Fitting a nanobody to the helices of FlgN

A helical surface that mixes charged, polar and oily side chains poses an awkward chemical problem. A binder has to cover the oily parts while offering each polar group it buries something in exchange for lost water. Here that surface belongs to the bacterial flagellar protein FlgN, and the binder is a nanobody with three binding loops, CDR1 to CDR3. All structures and binding outcomes below are computational predictions, and none has been measured.

The target sequence is: MKSVRGEFVRKLGCLRLELQHLEESLRTNNLSGIEDQSRSIQDLLLDLVKQQRKLTRAEQLSLRPRFASLREDALHSLEVARRILDDSLEAMLVLVKSVQETSGYGRDAQGTSIMVDRKA

The starting nanobody is: EVQLQASGGGLVQAGGSLRLSCAASRSLSSFRRMGWYRQAPGKQRELVASISSGGSTYYPDSVKGRFAISRDNAENTVYLQMNSLKPEDTAVYYCNTYDYDADLFWGQGTQVTVSS

The two are predicted to dock like this:
């Protein structure tokens, strides 16, 4: 039987690992992975909040460096996710512009559908 | 209750290969994450490979490129292929799973010994 503190530390490790998997899912556009890791992170956080209440004050204080380390890892993961999202948005904007330019059904100033000559 | 049975350890020469297996008593689809950890004498248990339900994998730098985690849902088994083994890979290897209720499960260890 493992101690409450020991189990708490192991679940903090699991949370850090889920963040690492989330970064990989973001880099590879693995949408099911992003959904799975996001739900896992939420479930772990809710469970850790409940378990934190079972720790003594001394145990909570001894874990402060681990919380600080996890916060830095989470901030890093958020920055990676932000950069990937920005890149994906830029790619989508380029695609939308490309589709509009190759569409045969643009609109003129009068709102009439027209066939526009396209150069491939 | 979930039972995880790790096997496939043994003695191998440096540069050699081993494949570890972890058979689960429950469908692998019931787990969010499966992984392999190792613990050398006098050291803390450390992660060596992890695979998520979506197939994403993670490896620390110490084993990246040498170890590969995989799974076979039909056999309810997770594998760790270990190549280019080094004496510092000597440890007891444990498989572990994490389910959708945030519960952790650990298997019994299997000894891997890499001689120089």
């Amino acid at each position: 039987m493992k101690s409450v503190r020991g189990e708490f530390v192991r679940k903090l490790g699991c949370l850090r690992l889920e963040l690492q998997h989330l970064e990989e899912s973001l880099r590879t556009n693995n949408l099911s992975g992003i959904e799975d890791q996001s739900r896992s992170i939420q479930d772990l956080l809710l469970d850790l909040v409940k378990q934190q209440r079972k720790l003594t004050r001394a145990e909570q204080l001894s874990l402060r460096p681990r919380f600080a380390s996890l916060r830095e890892d989470a901030l890093h993961s958020l920055e990676v996710a932000r950069r990937i999202l920005d890149d994906s948005l830029e790619a989508m904007l380029v695609l939308v512009k490309s589709v509009q330019e190759t569409s045969g059904y643009g609109r003129d100033a009068q709102g009439t559908s027209i066939m526009v000559d396209r150069k491939a | 209750e979930v039972q995880l049975q790790a096997s496939g350890g043994g003695l191998v020469q440096a540069g050699g290969s081993l494949r570890l297996s972890c058979a689960a008593s429950r469908s692998l689809s019931s787990f969010r994450r499966m992984g392999w950890y190792r613990q050398a004498p006098g050291k803390q248990r450390e992660l060596v490979a992890s695979i998520s339900s979506g197939g994403s994998t993670y490896y620390p730098d110490s084993v990246k490129g040498r170890f590969a985690i995989s799974r076979d849902n039909a056999e309810n088994t997770v594998y760790l292929q270990m190549n280019s083994l080094k004496p510092e890979d000597t440890a007891v290897y444990y498989c572990n799973t994490y389910d959708y209720d945030a519960d952790l499960f650990w298997g019994q260890g299997t000894q891997v010994t890499v001689s120089s």

Residues are numbered sequentially along each chain, with no antibody numbering scheme. Every replacement is in the nanobody, and each candidate is built from and compared with the best design so far, called the reference.

Under R33→T, in CDR1, predicted affinity for the target goes up. The starting design has no reliable placement on FlgN, whereas this candidate settles with T33 against the target's L17. A short side chain with a methyl group plausibly suits that leucine better than a long, charged arginine. This becomes the reference.

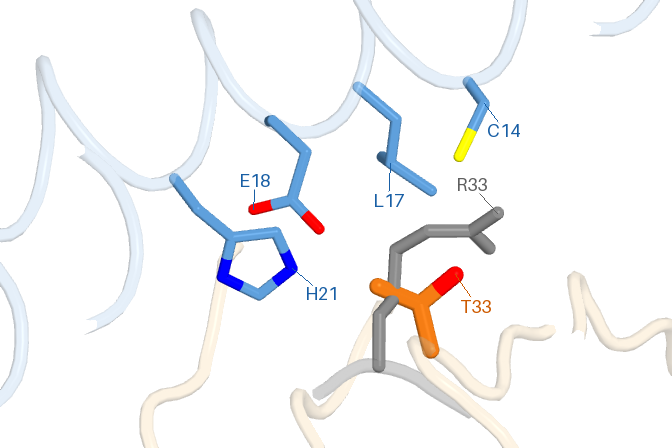
R33→T, with the old side chain gray, the new one orange, and target residues C14, L17, E18 and H21 blue. Each close-up shows one of several predicted models, with close polar atoms joined by dashes; the text counts only contacts that most of the models share.

For the G54→L/L104→S variant, the predicted strength of binding shrinks sharply. In the reference, G54 in CDR2 grazes the target's D36 and L104 in CDR3 rests on its R10, but the candidate finds no convincing position. Leucine may crowd the first spot, or serine may cover too little of the arginine's hydrocarbon stem. Neither is kept.

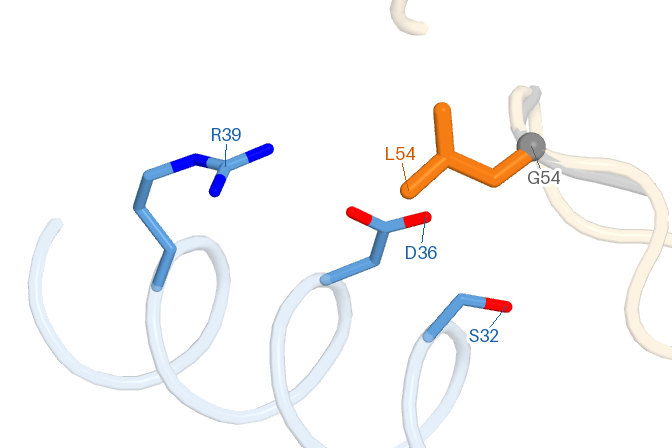
G54→L overlaid on the reference pose, near target S32, D36 and R39.

S52→L likely makes the nanobody a tighter binder than the reference. The CDR2 serine only brushes the target's H21 and Q37, while leucine packs against both, apparently filling spare room. Elsewhere, the binder's L47 meets target L17 and its D103 forms a salt bridge with target K2, although its R32 stops packing against target E18. L52 carries forward.

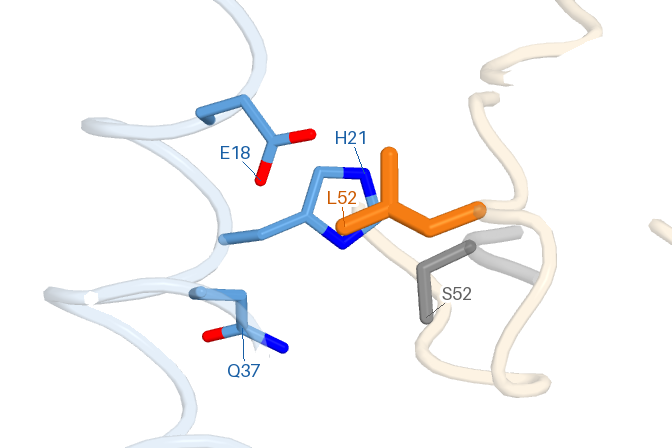
S52→L beside target E18, H21 and Q37.

Judged against the reference, R32→W/S56→R confers greatly diminished predicted binding. R32 in CDR1 lies against the target's C14 and L44 and hydrogen-bonds to its S40, while S56 in CDR2 hydrogen-bonds to target H21 and Q37. With both replaced, no dependable complex emerges. Either bulky newcomer could disrupt these polar contacts, and the reference stands.

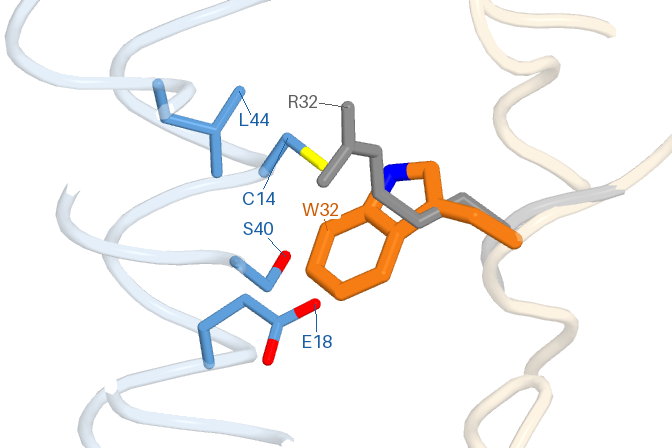
R32→W overlaid on the reference pose, near target C14, E18, S40 and L44.

Under S53→N/D101→I, modelled affinity rises. The local contacts do not explain why: position 53 in CDR2 has no steady partner before or after, and position 101 in CDR3 still only skims the target's K11. Elsewhere, the binder's R32 gains a salt bridge to target D36, and its S56 loses the hydrogen bond to target H21. Both replacements are kept, their separate contributions unknown.

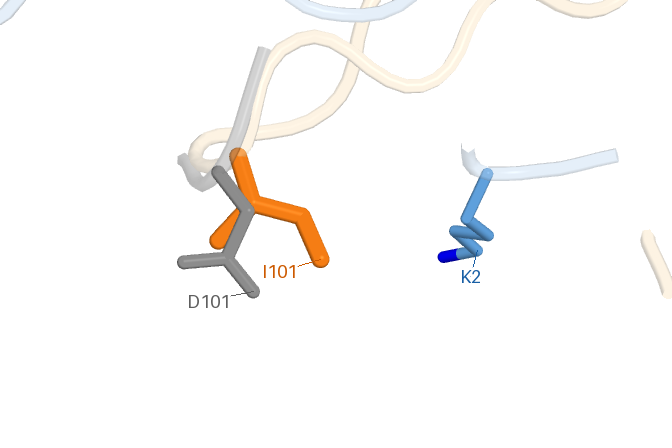
D101→I with target K2.

For the G54→R/Y58→L variant, computed binding weakens severely. Within CDR2, G54 has no steady partner, while Y58 lies across the target's Q20 and H21. The candidate cannot be placed reliably, and this pair cannot distinguish the added arginine from the lost ring as the cause. Both replacements are dropped.

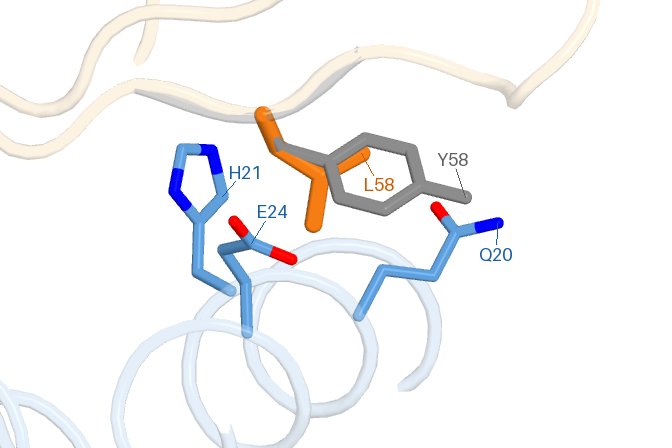
Y58→L overlaid on the reference pose, near target Q20, H21 and E24.

R32→N is predicted to make a much looser binder. In the current reference, R32 forms salt bridges with the target's E18 and D36. Asparagine has neither the charge nor the reach to do that, which probably explains why the candidate has no well-defined binding position. Arginine stays.

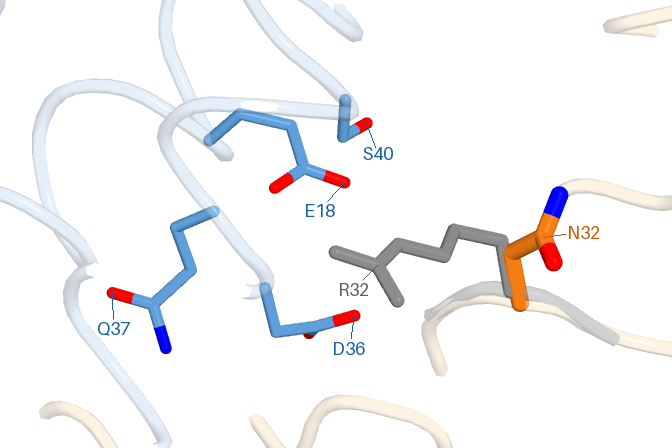
R32→N overlaid on the reference pose, near target E18, D36, Q37 and S40.

Compared with the reference, L52→W brings far poorer predicted binding. Leucine fits against the target's H21 and Q37, but with tryptophan the whole arrangement becomes uncertain. The rigid double ring seems to be more than this space can hold, and leucine remains.

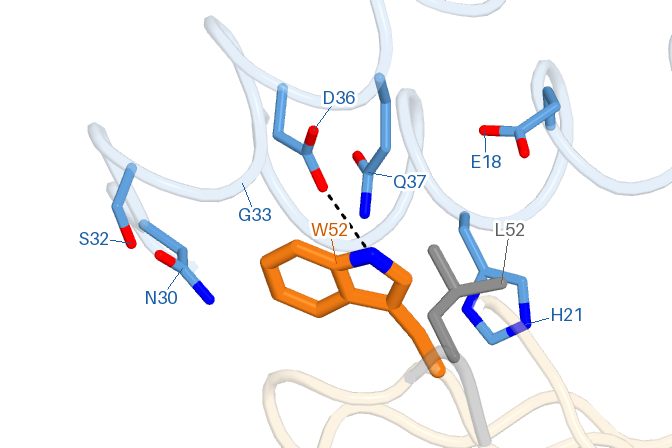
L52→W among target residues including E18, H21, G33 and Q37.

Under S50→A, expected affinity falls steeply. This CDR2 serine both touches and hydrogen-bonds to the target's H21, and the alanine candidate has no trustworthy placement. Since only a hydroxyl is removed, that bond to histidine looks important. S50 is retained.

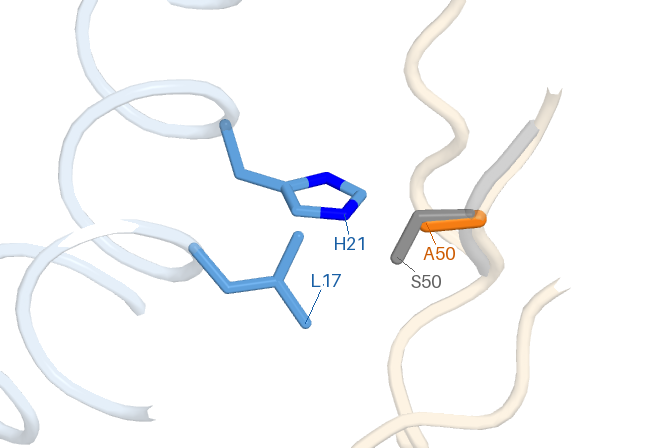
S50→A overlaid on the reference pose, near target L17 and H21.

For the L104→Y variant, modelled binding strength shrinks greatly. Tyrosine rests on the target's R10 just as leucine does, but the binder's Y98 loses its own contact with that arginine. The larger ring may disturb how CDR3 gathers around it, so keeping one contact can cost another. The reference keeps L104.

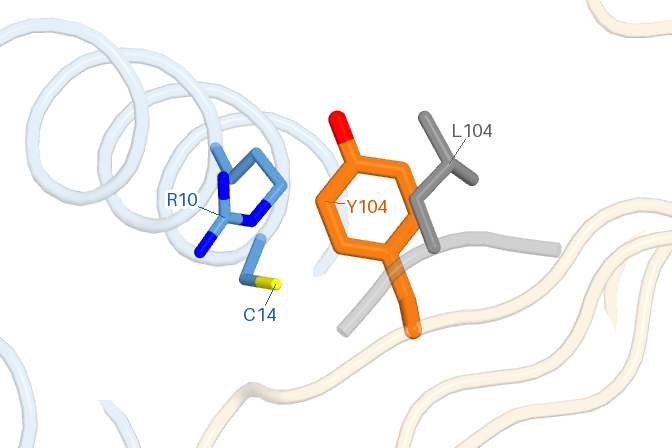
L104→Y beside target R10 and C14.

G54→R/S56→A likely leaves the nanobody far looser than the reference. G54 has no lasting contact to lose, whereas S56 hydrogen-bonds to the target's Q37. No credible complex is found, perhaps because arginine strains the loop or because alanine lacks the hydroxyl. The pair is set aside.

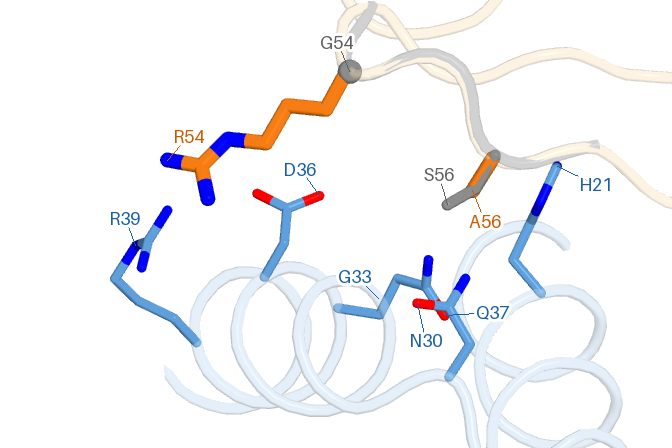
G54→R/S56→A overlaid on the reference pose, near target H21, N30, D36 and Q37.

Judged against the reference, Y58→N confers much weaker computed binding. The tyrosine's packing against target Q20 and H21 gives way to an unresolved interface. Asparagine is small and polar, and probably offers too little nonpolar surface to cover these side chains. It is not adopted.

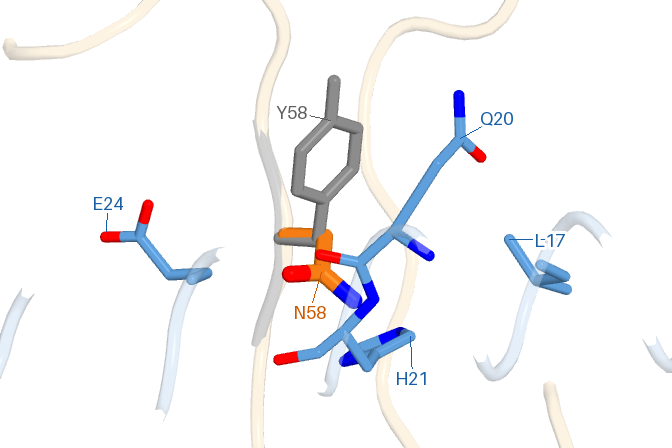
Y58→N overlaid on the reference pose, near target L17, Q20, H21 and E24.

Under L52→F, predicted affinity drops a long way. The fit against the target's H21 and Q37 is replaced by no clear binding position, as with tryptophan. Phenylalanine is hydrophobic like leucine, so size and shape are the likelier problem. The reference is unchanged.

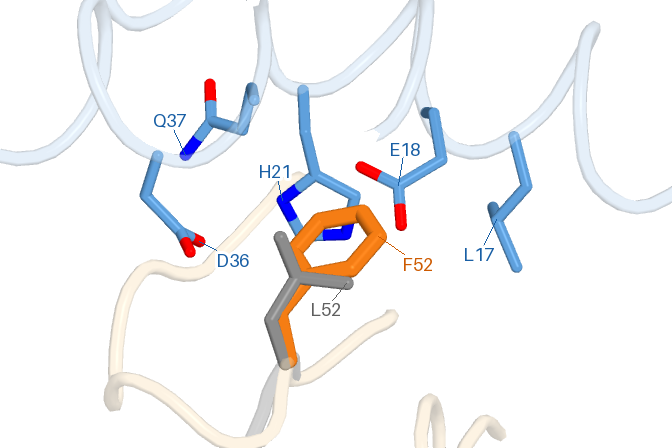
L52→F overlaid on the reference pose, near target E18, H21 and Q37.

For the I51→K/Y98→W variant, the expected strength of binding plunges. I51 in CDR2 has only a glancing contact with target H21, while Y98 in CDR3 spreads over target R10, C14 and L17. The candidate does not settle convincingly. Lysine may upset the nanobody's own packing, or tryptophan may fit the helix badly, and neither goes forward.

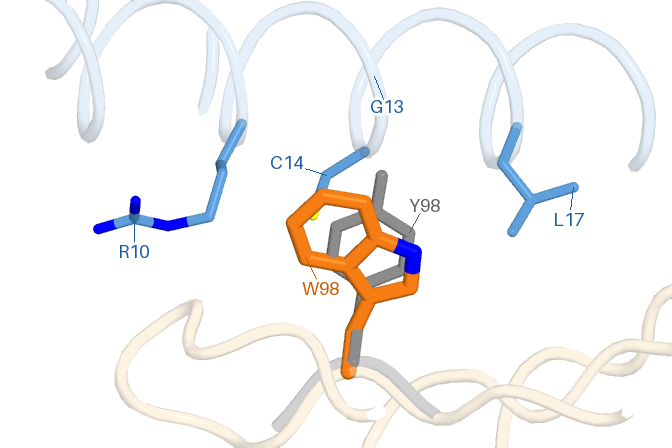
Y98→W overlaid on the reference pose, near target R10, G13, C14 and L17.

D103→W is expected to give a much looser binder. The CDR3 aspartate forms a salt bridge with the target's K2, and with tryptophan the complex is no longer well defined. Lost negative charge and added bulk are both plausible causes. D103 stays.

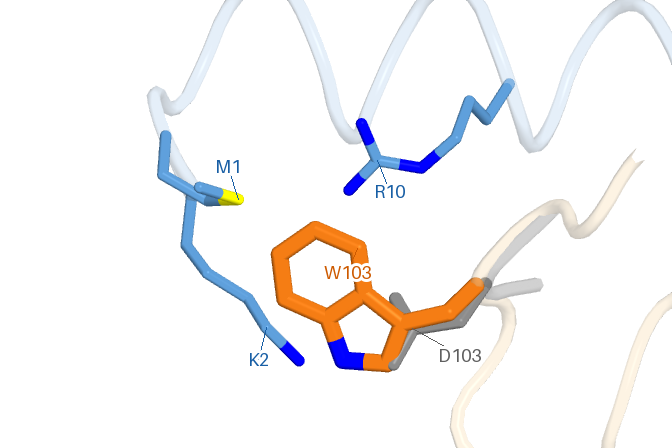
D103→W overlaid on the reference pose, near target M1, K2 and R10.

Set against the reference, L52→T/Y58→L confers improved predicted binding. T52 still packs against the target's H21 but lets go of its Q37, while L58 covers target Q20 and H21 and now E24 too. New hydrogen bonds join the binder's R32 to target S40, its S56 to target N30, and its Y98 to the backbone of target C14. In exchange, salt bridges from the binder's R32 and K64 to target D36 and E24, respectively, disappear, as does the packing of its S50 against target H21.

Two smaller side chains may let the nanobody reseat itself, though neither can take the credit alone. The result also suggests that leucine at 58 need not have been the trouble in the earlier G54→R/Y58→L pair. This candidate becomes the reference.

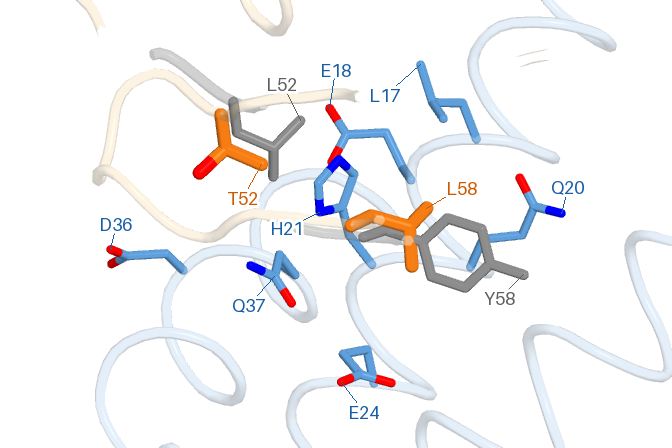
L52→T/Y58→L beside target Q20, H21, E24 and Q37.

Under G54→R/S56→A, now applied to the new reference, computed affinity goes down sharply. Here S56 hydrogen-bonds to both N30 and Q37 of the target, which an alanine side chain cannot do, and G54 still has no regular partner. Again no reliable placement emerges, the two effects remain entangled, and the pair is discarded.

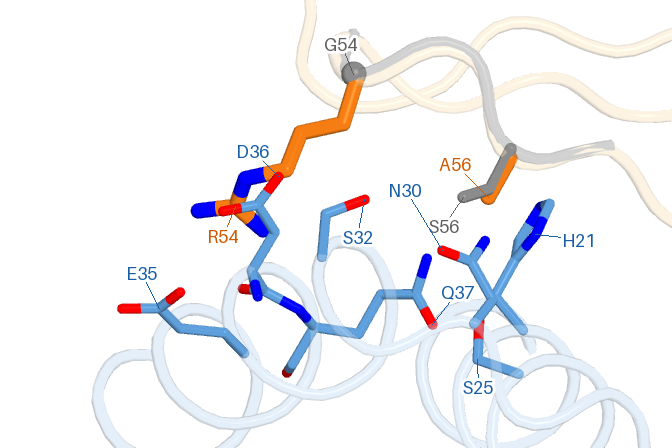
G54→R/S56→A overlaid on the reference pose, near target N30, S32, D36 and Q37.

For G54→R alone, predicted binding strength shrinks drastically. Although the glycine makes no steady target contact, replacing it leaves the binding position unresolved. Glycine may permit a backbone turn or a close approach that larger residues prevent. This replacement could by itself account for the losses in the pairs containing it, so the cost of S56→A remains unknown. G54 is kept.

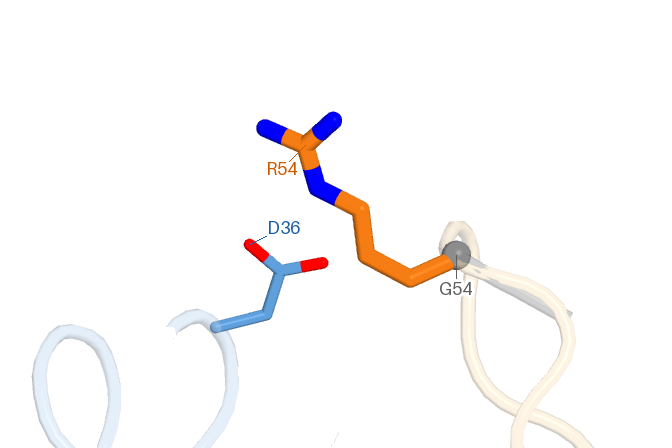
G54→R overlaid on the reference pose, near target D36.

The best design overall carries R33→T/S52→T/S53→N/Y58→L/D101→I. It is predicted to bind far better than the starting nanobody, with a confidently modelled interface.

Its sequence is: EVQLQASGGGLVQAGGSLRLSCAASRSLSSFRTMGWYRQAPGKQRELVASITNGGSTLYPDSVKGRFAISRDNAENTVYLQMNSLKPEDTAVYYCNTYDYIADLFWGQGTQVTVSS

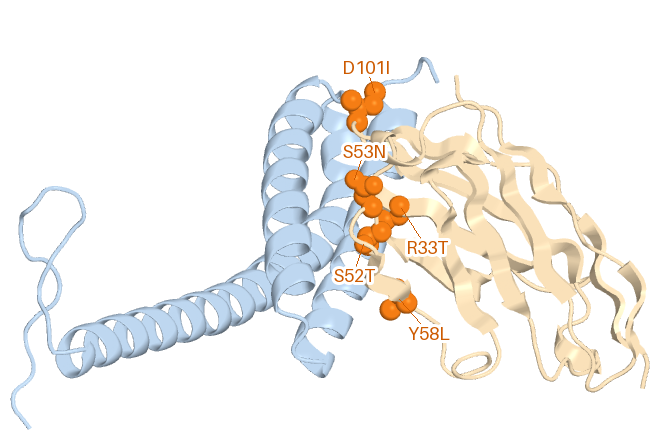
The whole final complex, with the target pale blue, the binder pale orange, and side chains that differ from the start as orange spheres.

The predictions favor a binder that lays compact side chains along the FlgN helix running from R10 to E24. That means threonine at binder position 33 against target L17, a modest nonaromatic residue such as threonine or leucine at 52 against target H21, and nonpolar surface at 58 over target Q20, H21 and E24, with T52 and L58 the best pairing tried. In CDR3, Y98 covers target G13, C14 and L17, A102 meets target K11 and C14, and L104 leans on target R10.

Around this packing, the predictions favor matched charges and small hydrogen-bonding groups. The binder's positive R32 pairs with target E18 and bonds to target S40, and its negative D103 pairs with target R10. Its S50 bonds to target H21, and its S56 to target N30 and Q37. The models argue against aromatic rings at 52, 103 or 104, arginine at 33, asparagine at 32 or 58, and removing the hydroxyl at 50. They also favor leaving glycine at 54, even though it has no steady contact with the target.